The target was the His-Xaa-Ser system protein HxsD from Alteromonadales.

Target sequence: MILSLSKKRYSELVLRKALYWLESGCQWDIEENESEWLITFSCSQDDFVRCKCEFNKLLNDYYLREKIDSQTDDLKLAIIRKALKDLSKE

Starting antibody Fv, with heavy (HC) and light (LC) chains each numbered sequentially: VH: QVQLQQSGAEVKKPGESLKISCKGSGYTFTNYDMGWVRQMPGKGLEWMGIIDPEDGLIRYSPSFQGQVTISADKSISTAYMQWSSLKASDTAMYYCARTNNTNSYSSSGPFDPYLAIWGQGTMVTVSS VL: DIQMTQSPSTLSASVGDRVTITCRASQSISSYLAWYQQKPGKAPKLLIYQASKLQSGVPSRFSGSESGTEFTLTISSLQPDDFATYYCQQYLKPPLTFGQGTKLEIK

The predicted pose of the binder on its target:
């Protein structure tokens, strides 16, 4: 069973984190082409349905973490700059 | 200094419960995965499993699934391993080890779950 | 599971010798391999990650290389402090299996 994912949407880090935390009994391998990640699941059809469901949950979670991280970097810097400015006035 | 301080040696009887600890200091505990490794007397290293202390995700080696419980309390920067009923075959040295794999939003490198920082080990002896 | 087979199991050598320890993976693991050193009564210590990258603080006489599924740890000039047991570990995917170890002894 093969699952194809866009490299535009999913970084290698997100993909590997999601697969890494997948429960034991979900045997998988990663291949790639120029635009896609190709994930092969070597399991029964019942196990594949379960593994795909769990993988999609993990994938969405790590995708969201990466997206939030990129959006909050500037906010983190702004908070640090304000804290330093406030300390210097006292 | 990044340090992993494990709880002291334990001498137990079969059937008893046990919980051992691994306290991380000198770094942000929730930013890195924590692994556990068993070494039976005179034997090699065995990967037991790993925990993400940020969200509580746990993965066990198939050989240890259902045999032990891995957990963490991020409020006190401590990971745990627990047995509900010890067996003589659980006699071993147990190490916690921090990966170089970050859970934070700042990670931009490859996924690197190798074991960079090791605790001193907890010897567990189970005998009648 | 990915099996890691180390050779030799025991190696006897003298100070100043060049030694090599080999680890073979049962399938492709790319460069996702680490080497550890363990001295008696002590925790393991990371030496090499990504097959060939030296961990900070590790002496430059240690090096790692790979060819296909075969990985090699080399000590260019053996020092007294290097007599220990060495382990490889694949970290491509769980379970993150170790090799069985190579004990390096004084000849």
């Amino acid at each position: 069973m093969i699952l194809s994912l866009s490299k535009k949407r999913y970084s290698e880090l997100v993909l590997r984190k999601a697969l890494y935390w997948l429960e034991s009994g979900c045997q998988w391998d990663i291949e790639e082409n120029e635009s896609e990640w190709l994930i092969t699941f070597s399991c029964s059809q019942d196990d594949f349905v379960r593994c795909k469901c769990e993988f999609n949950k993990l994938l969405n979670d790590y995708y969201l973490r990466e997206k939030i991280d990129s959006q909050t970097d500037d906010l983190k810097l702004a908070i640090i700059r304000k804290a330093l400015k406030d300390l210097s006035k006292e | 200094q990044v340090q992993l301080q494990q709880s002291g040696a334990e001498v137990k009887k079969p059937g008893e419960s046990l919980k051992i600890s691994c306290k991380g200091s000198g770094y942000t505990f929730t930013n890195y995965d924590m692994g556990w490794v068993r070494q039976m007397p005179g034997k090699g290293l065995e990967w037991m499993g790993i925990i993400d202390p940020e969200d509580g995700l746990i993965r066990y080696s198939p050989s240890f699934q259902g045999q032990v419980t891995i957990s963490a309390d991020k409020s006190i920067s401590t990971a745990y391993m627990q047995w509900s009923s010890l067996k003589a075959s659980d006699t071993a040295m147990y190490y916690c080890a921090r990966t170089n794999n970050t859970n934070s939003y700042s990670s931009s490198g490859p996924f690197d779950p190798y074991l960079a920082i090791w605790g001193q080990g907890t010897m567990v002896t189970v005998s009648s | 599971d990915i099996q890691m087979t180390q050779s030799p199991s025991t190696l006897s050598a003298s100070v100043g010798d060049r030694v090599t320890i080999t680890c073979r993976a049962s399938q492709s693991i790319s460069s996702y391999l680490a080497w550890y050193q363990q001295k008696p009564g002590k925790a393991p210590k990371l030496l090499i990650y990504q097959a060939s990258k030296l961990q900070s603080g590790v002496p430059s006489r240690f090096s790692g290389s790979e060819s296909g599924t075969e990985f090699t740890l080399t000590i260019s000039s053996l020092q007294p402090d290097d007599f220990a047991t060495y382990y490889c570990q694949q970290y491509l995917k769980p379970p993150l299996t170790f090799g069985q170890g190579t004990k390096l002894e004084i000849k």

All structures and effects on binding described here were computed, not measured.

## Variant 1: HC 102, 105 and 111

HC T102->R, Y105->R and F111->P together seemed to leave predicted affinity lower. In the starting design, these CDR-H3 residues all faced the target: T102 grazed its K17, Y105 lay against its R65 and D69, and F111 against its L13, R16, K17 and Y20. The variant could not be placed reliably, so its contacts were unknown. Losing aromatic rings and bringing arginines near basic target residues may both have hurt.

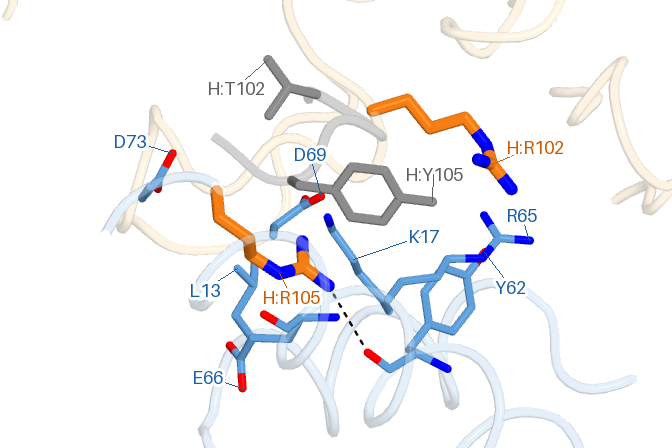
HC Y105->R and T102->R near target K17, R65 and D69, with old side chains gray, new ones orange and target residues blue. The close-ups each come from a single predicted structure, whose polar contacts are dashed; the text follows the consensus of the predictions, so the two can differ.

## Variant 2: HC 58, 59 and 109

The binder received HC I58->P, R59->F and G109->N, and the predicted outcome was a decline. HC R59, in CDR-H2, had rested on target W21 and hydrogen-bonded to the target's L22 backbone, which a phenylalanine side chain cannot do. The other residues had only brushed the target. Again the modelled complex was too uncertain to read, and the starting design was kept.

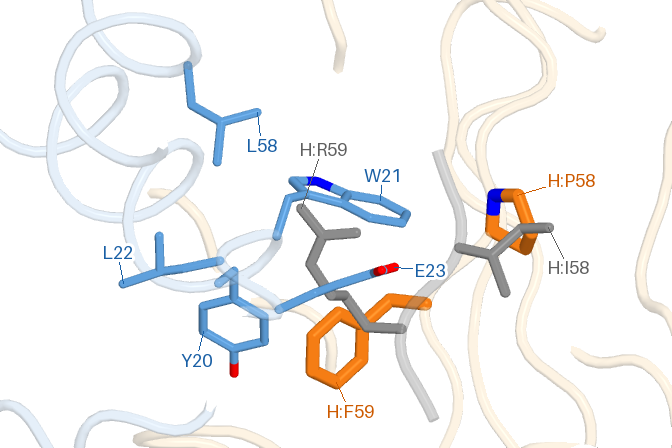
HC R59->F and I58->P near target Y20, W21, L22 and E23.

## Variant 3: HC 55

Between the working design and the HC D55->E variant, neither was predicted to bind better. Both acids formed a salt bridge from CDR-H2 to target R65. The longer glutamate also packed against that arginine but approached the like charge of target D61, perhaps cancelling the benefit. Aspartate stayed.

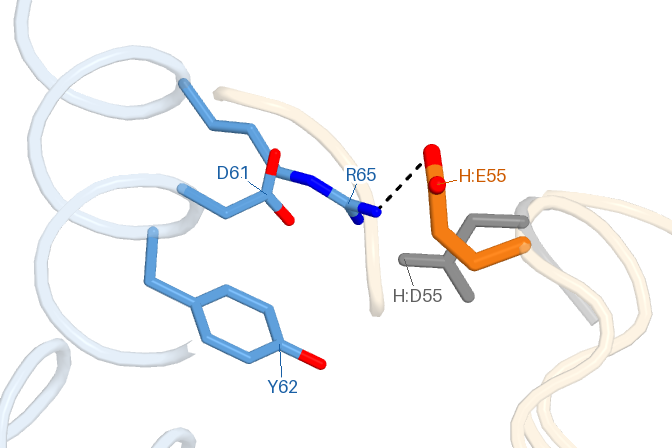
HC D55->E beside target D61, Y62 and R65.

## Variant 4: HC 105

HC Y105->W appeared to raise predicted affinity. Tyrosine had covered target R65 and D69, and tryptophan kept both while reaching target L13, K17, Y62 and E66. The larger ring probably suited this broad patch because even charged residues offer carbon-rich stems to pack against. This variant became the working design.

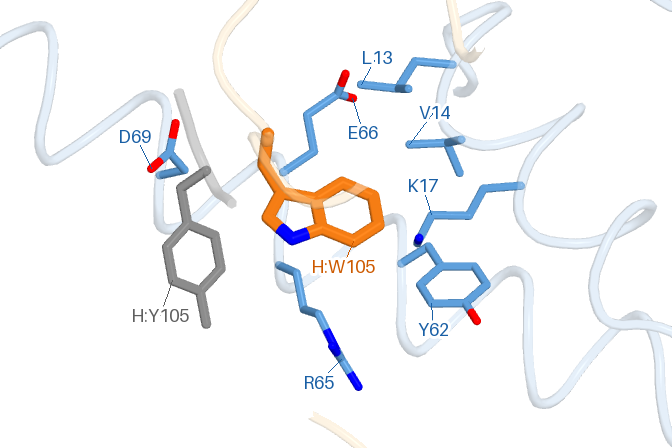
HC Y105->W among target L13, K17, Y62, R65, E66 and D69.

## Variant 5: HC 33, 54 and 109

HC D33->Y, E54->D and G109->S were introduced together, and computed binding improved. In CDR-H1, D33 had made only glancing contact with target K17 and W21, whereas tyrosine nestled against target Y20 and W21 and hydrogen-bonded to the latter. HC D54 just reached target R65, HC S109 made no lasting contact, and LC Y32 lost a hydrogen bond to target E12. The tyrosine was a plausible contributor, but this variant could not separate the mutations. All three were carried forward.

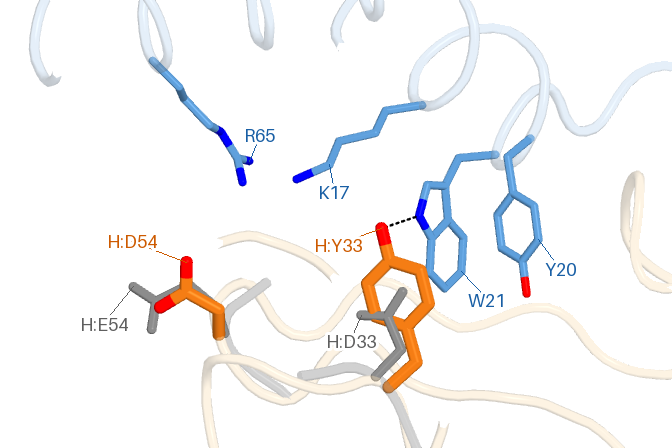
HC D33->Y and E54->D near target K17, Y20, W21 and R65.

## Variant 6: HC 109, LC 55 and 96

Of the working design and a variant with HC S109->D, LC Q55->A and LC L96->F, the working design was by far the better predicted binder. Phenylalanine sat against target Y20 from CDR-L3, as leucine had. HC D109 merely skimmed target L13, and LC 55 stayed clear of the target. These contacts did not explain so large a drop.

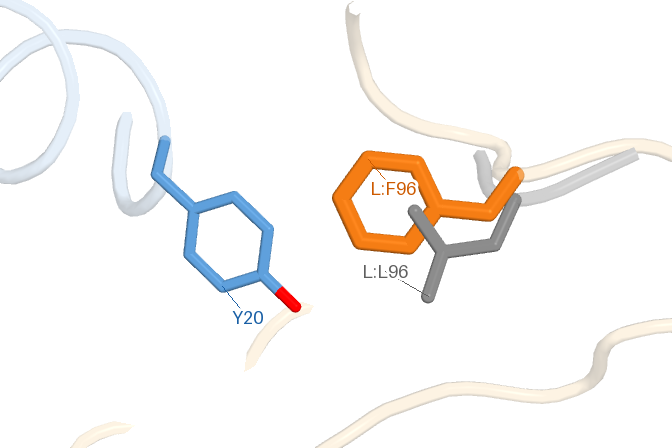
LC L96->F beside target Y20, with the old binder laid onto the new pose.

## Variant 7: HC 59 and 111, LC 91

Predicted affinity seemed lower with HC R59->N, HC F111->W and LC Y91->W. Asparagine still bonded to the target backbone, at Y20 and L22 instead of W21, but gave up arginine's packing on target E23 and salt bridge to target E54. HC W111 covered the same residues as phenylalanine, while LC W91 lost a faint contact with target Y20. HC Y33 also lost its hydrogen bond to target W21. No single mutation could be blamed, and none was kept.

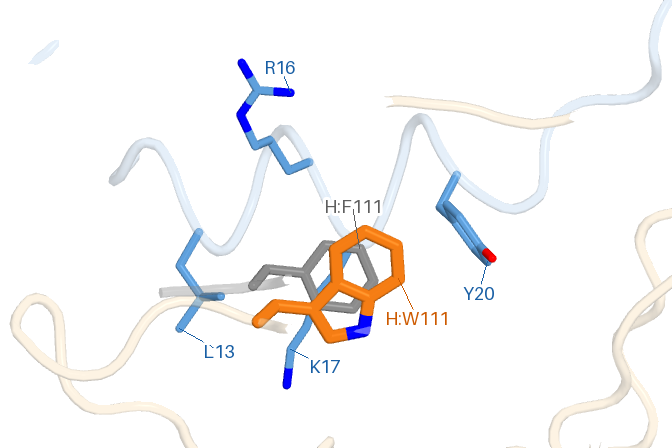
HC F111->W against target L13, R16, K17 and Y20.

## Variant 8: HC 33 and 57, LC 28

The next mutations were HC Y33->D, HC L57->F and LC S28->A, and modelled binding declined. Aspartate still met target W21, but without tyrosine's hydrogen bond or its packing on target Y20. HC F57 extended leucine's contact with target W21 to target L58, and LC A28 dropped a marginal contact with target D29. Removing the tyrosine may have outweighed the added packing, although the accompanying mutations left that open.

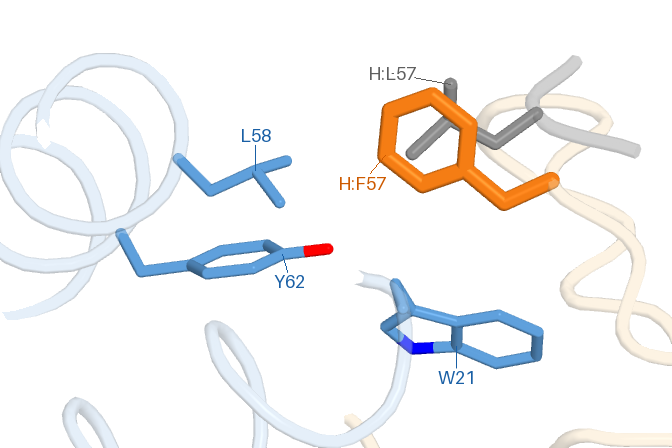
HC L57->F near target W21, L58 and Y62.

## Variant 9: LC 92

Compared with the LC L92->M variant, the working design was expected to bind better. Leucine had leaned on target W28 from CDR-L3. Methionine lost that contact, though its backbone bonded to target R16, and HC W105 slipped away from target L13. The branched leucine probably fitted against the tryptophan better than a flexible, unbranched chain.

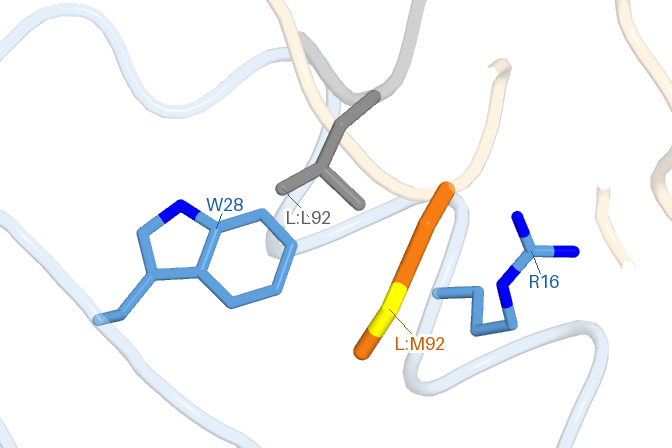
LC L92->M near target R16 and W28.

## Variant 10: LC 96

LC L96->D appeared to leave predicted affinity higher. Leucine had only packed against target Y20, while aspartate both packed and hydrogen-bonded to it. A carboxylate is a good partner for a tyrosine hydroxyl, which may explain the gain. The backbones of HC S104 and F111 also gained bonds to target K17 and R16, respectively, although HC Y33 left target Y20 and LC Y32 lost its bond to target R16. The mutation joined the working design.

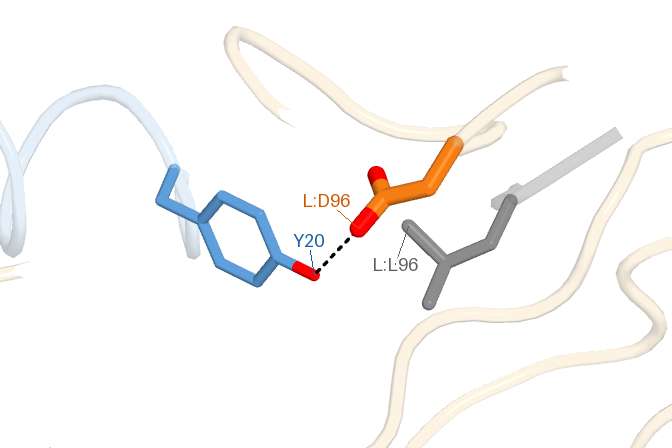
LC L96->D beside target Y20.

## Variant 11: HC 106

The binder was given HC S106->D, with essentially no change in predicted binding. Serine and aspartate alike only grazed target L13 from CDR-H3, so the new charge apparently found no partner. Serine was retained.

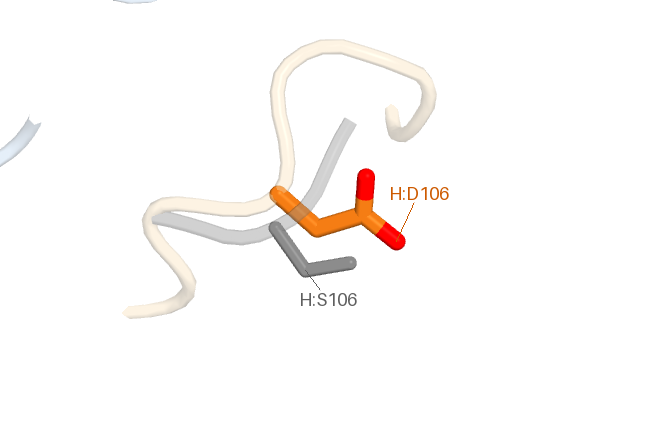
HC S106->D, with no target residue close enough to be drawn.

## Variant 12: HC 33

Of the working design and the HC Y33->L variant, the stronger predicted binder was the working design. Leucine preserved the packing on target W21 but could not hydrogen-bond to it. The HC S104 backbone also let go of target K17, and new light-chain bonds to target R16 did not compensate. This isolated mutation suggested that tyrosine's ring and hydroxyl offered more than hydrophobic contact alone.

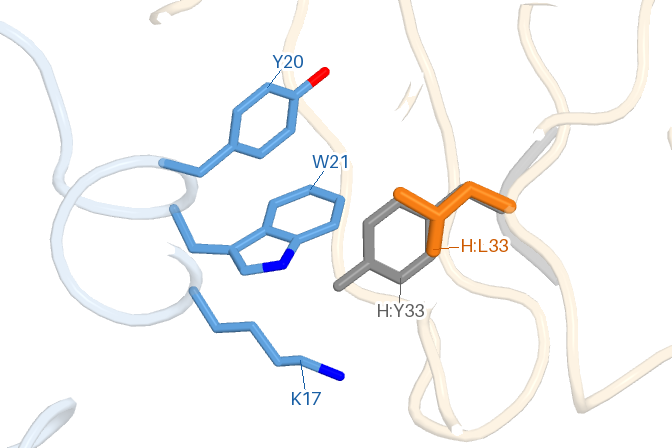
HC Y33->L near target K17, Y20 and W21.

## Variant 13: HC 51

HC I51->P seemed to lower predicted affinity sharply. Either residue hardly reached target W21, yet hydrogen bonds from HC Y33 to target W21 and from the HC T102 backbone to target K17 disappeared. Proline restricts the backbone and lacks an amide hydrogen, so it may have disturbed the base of CDR-H2 and the loops beside it.

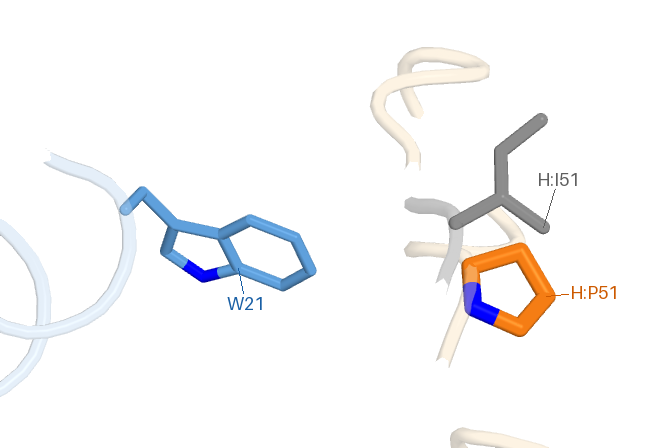
HC I51->P near target W21.

## Variant 14: HC 111

The mutation HC F111->Y brought a decline in computed binding. The ring still lay across target L13, R16, K17 and Y20, but its residue no longer made a backbone bond to R16. Also lost were the HC D112 salt bridge to target R16, the HC S104 bond to target K17 and the LC Y32 bond to target E12. Accommodating the hydroxyl may have shifted CDR-H3 enough to loosen these contacts. Phenylalanine stayed.

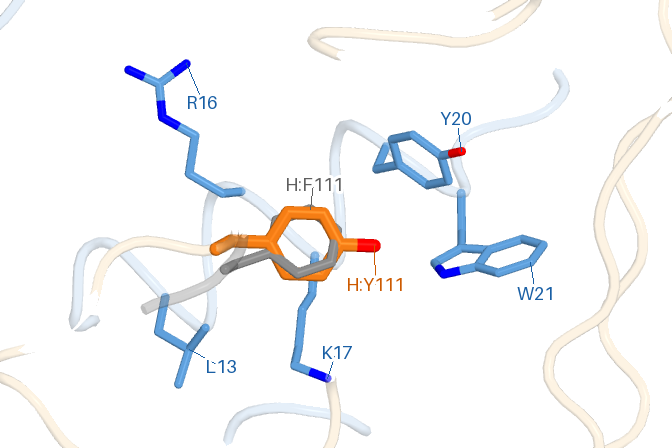
HC F111->Y among target L13, R16, K17, Y20 and W21.

## Variant 15: HC 59

Between the working design and the HC R59->H variant, the prediction favored neither. Histidine reproduced arginine's hydrogen bonds to the target backbone at Y20 and L22, kept its packing on target W21 and E23, and added contact with Y20. Hydrogen bonding combined with a flat packing surface thus seemed to matter more than a full positive charge. Arginine was kept.

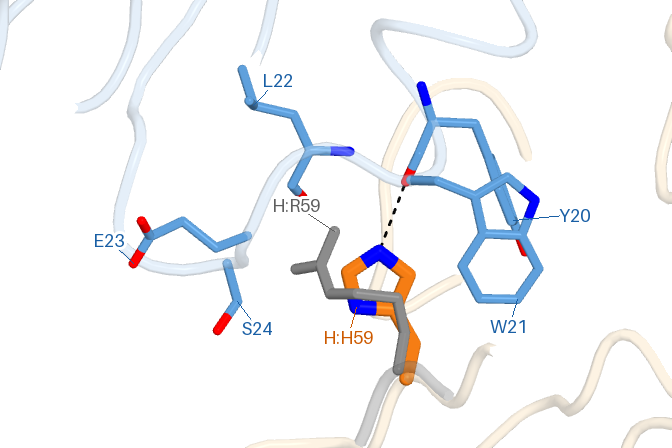
HC R59->H beside target Y20, W21, L22 and E23.

## What the target wants from a binder

The best design overall was variant 10, which carried HC D33->Y, E54->D, Y105->W and G109->S with LC L96->D. It was predicted to bind far better than the starting design, with a confidently modelled interface.

Final sequence: VH: QVQLQQSGAEVKKPGESLKISCKGSGYTFTNYYMGWVRQMPGKGLEWMGIIDPDDGLIRYSPSFQGQVTISADKSISTAYMQWSSLKASDTAMYYCARTNNTNSWSSSSPFDPYLAIWGQGTMVTVSS VL: DIQMTQSPSTLSASVGDRVTITCRASQSISSYLAWYQQKPGKAPKLLIYQASKLQSGVPSRFSGSESGTEFTLTISSLQPDDFATYYCQQYLKPPDTFGQGTKLEIK

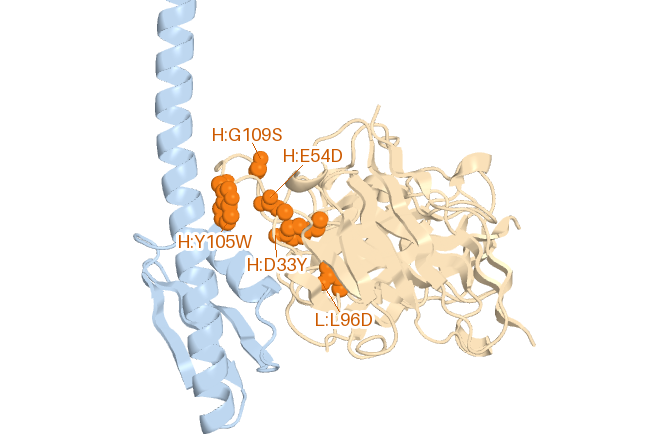
The final complex, with the target pale blue, the binder pale orange and side chains that differ from the start shown as orange spheres.

The predictions favored a binder centered on the target helix bearing L13, R16, K17, Y20 and W21. CDR-H3 did best with tryptophan at HC 105, bridging that helix and the one bearing R65 and D69, and with phenylalanine at HC 111. Target Y20 and W21 favored partners that both packed and hydrogen-bonded: aspartate at LC 96 and tyrosine at HC 33, respectively. Around this core, the models supported arginine or histidine at HC 59 for the target backbone, an acid at HC 55 for target R65, and leucine at LC 92 for target W28.

The predictions argued against proline at HC 51, tyrosine at HC 111, leucine at HC 33 and methionine at LC 92. Extra length at HC 55 or charge at HC 106 offered no expected gain, and added size helped most clearly where it reached new target surface.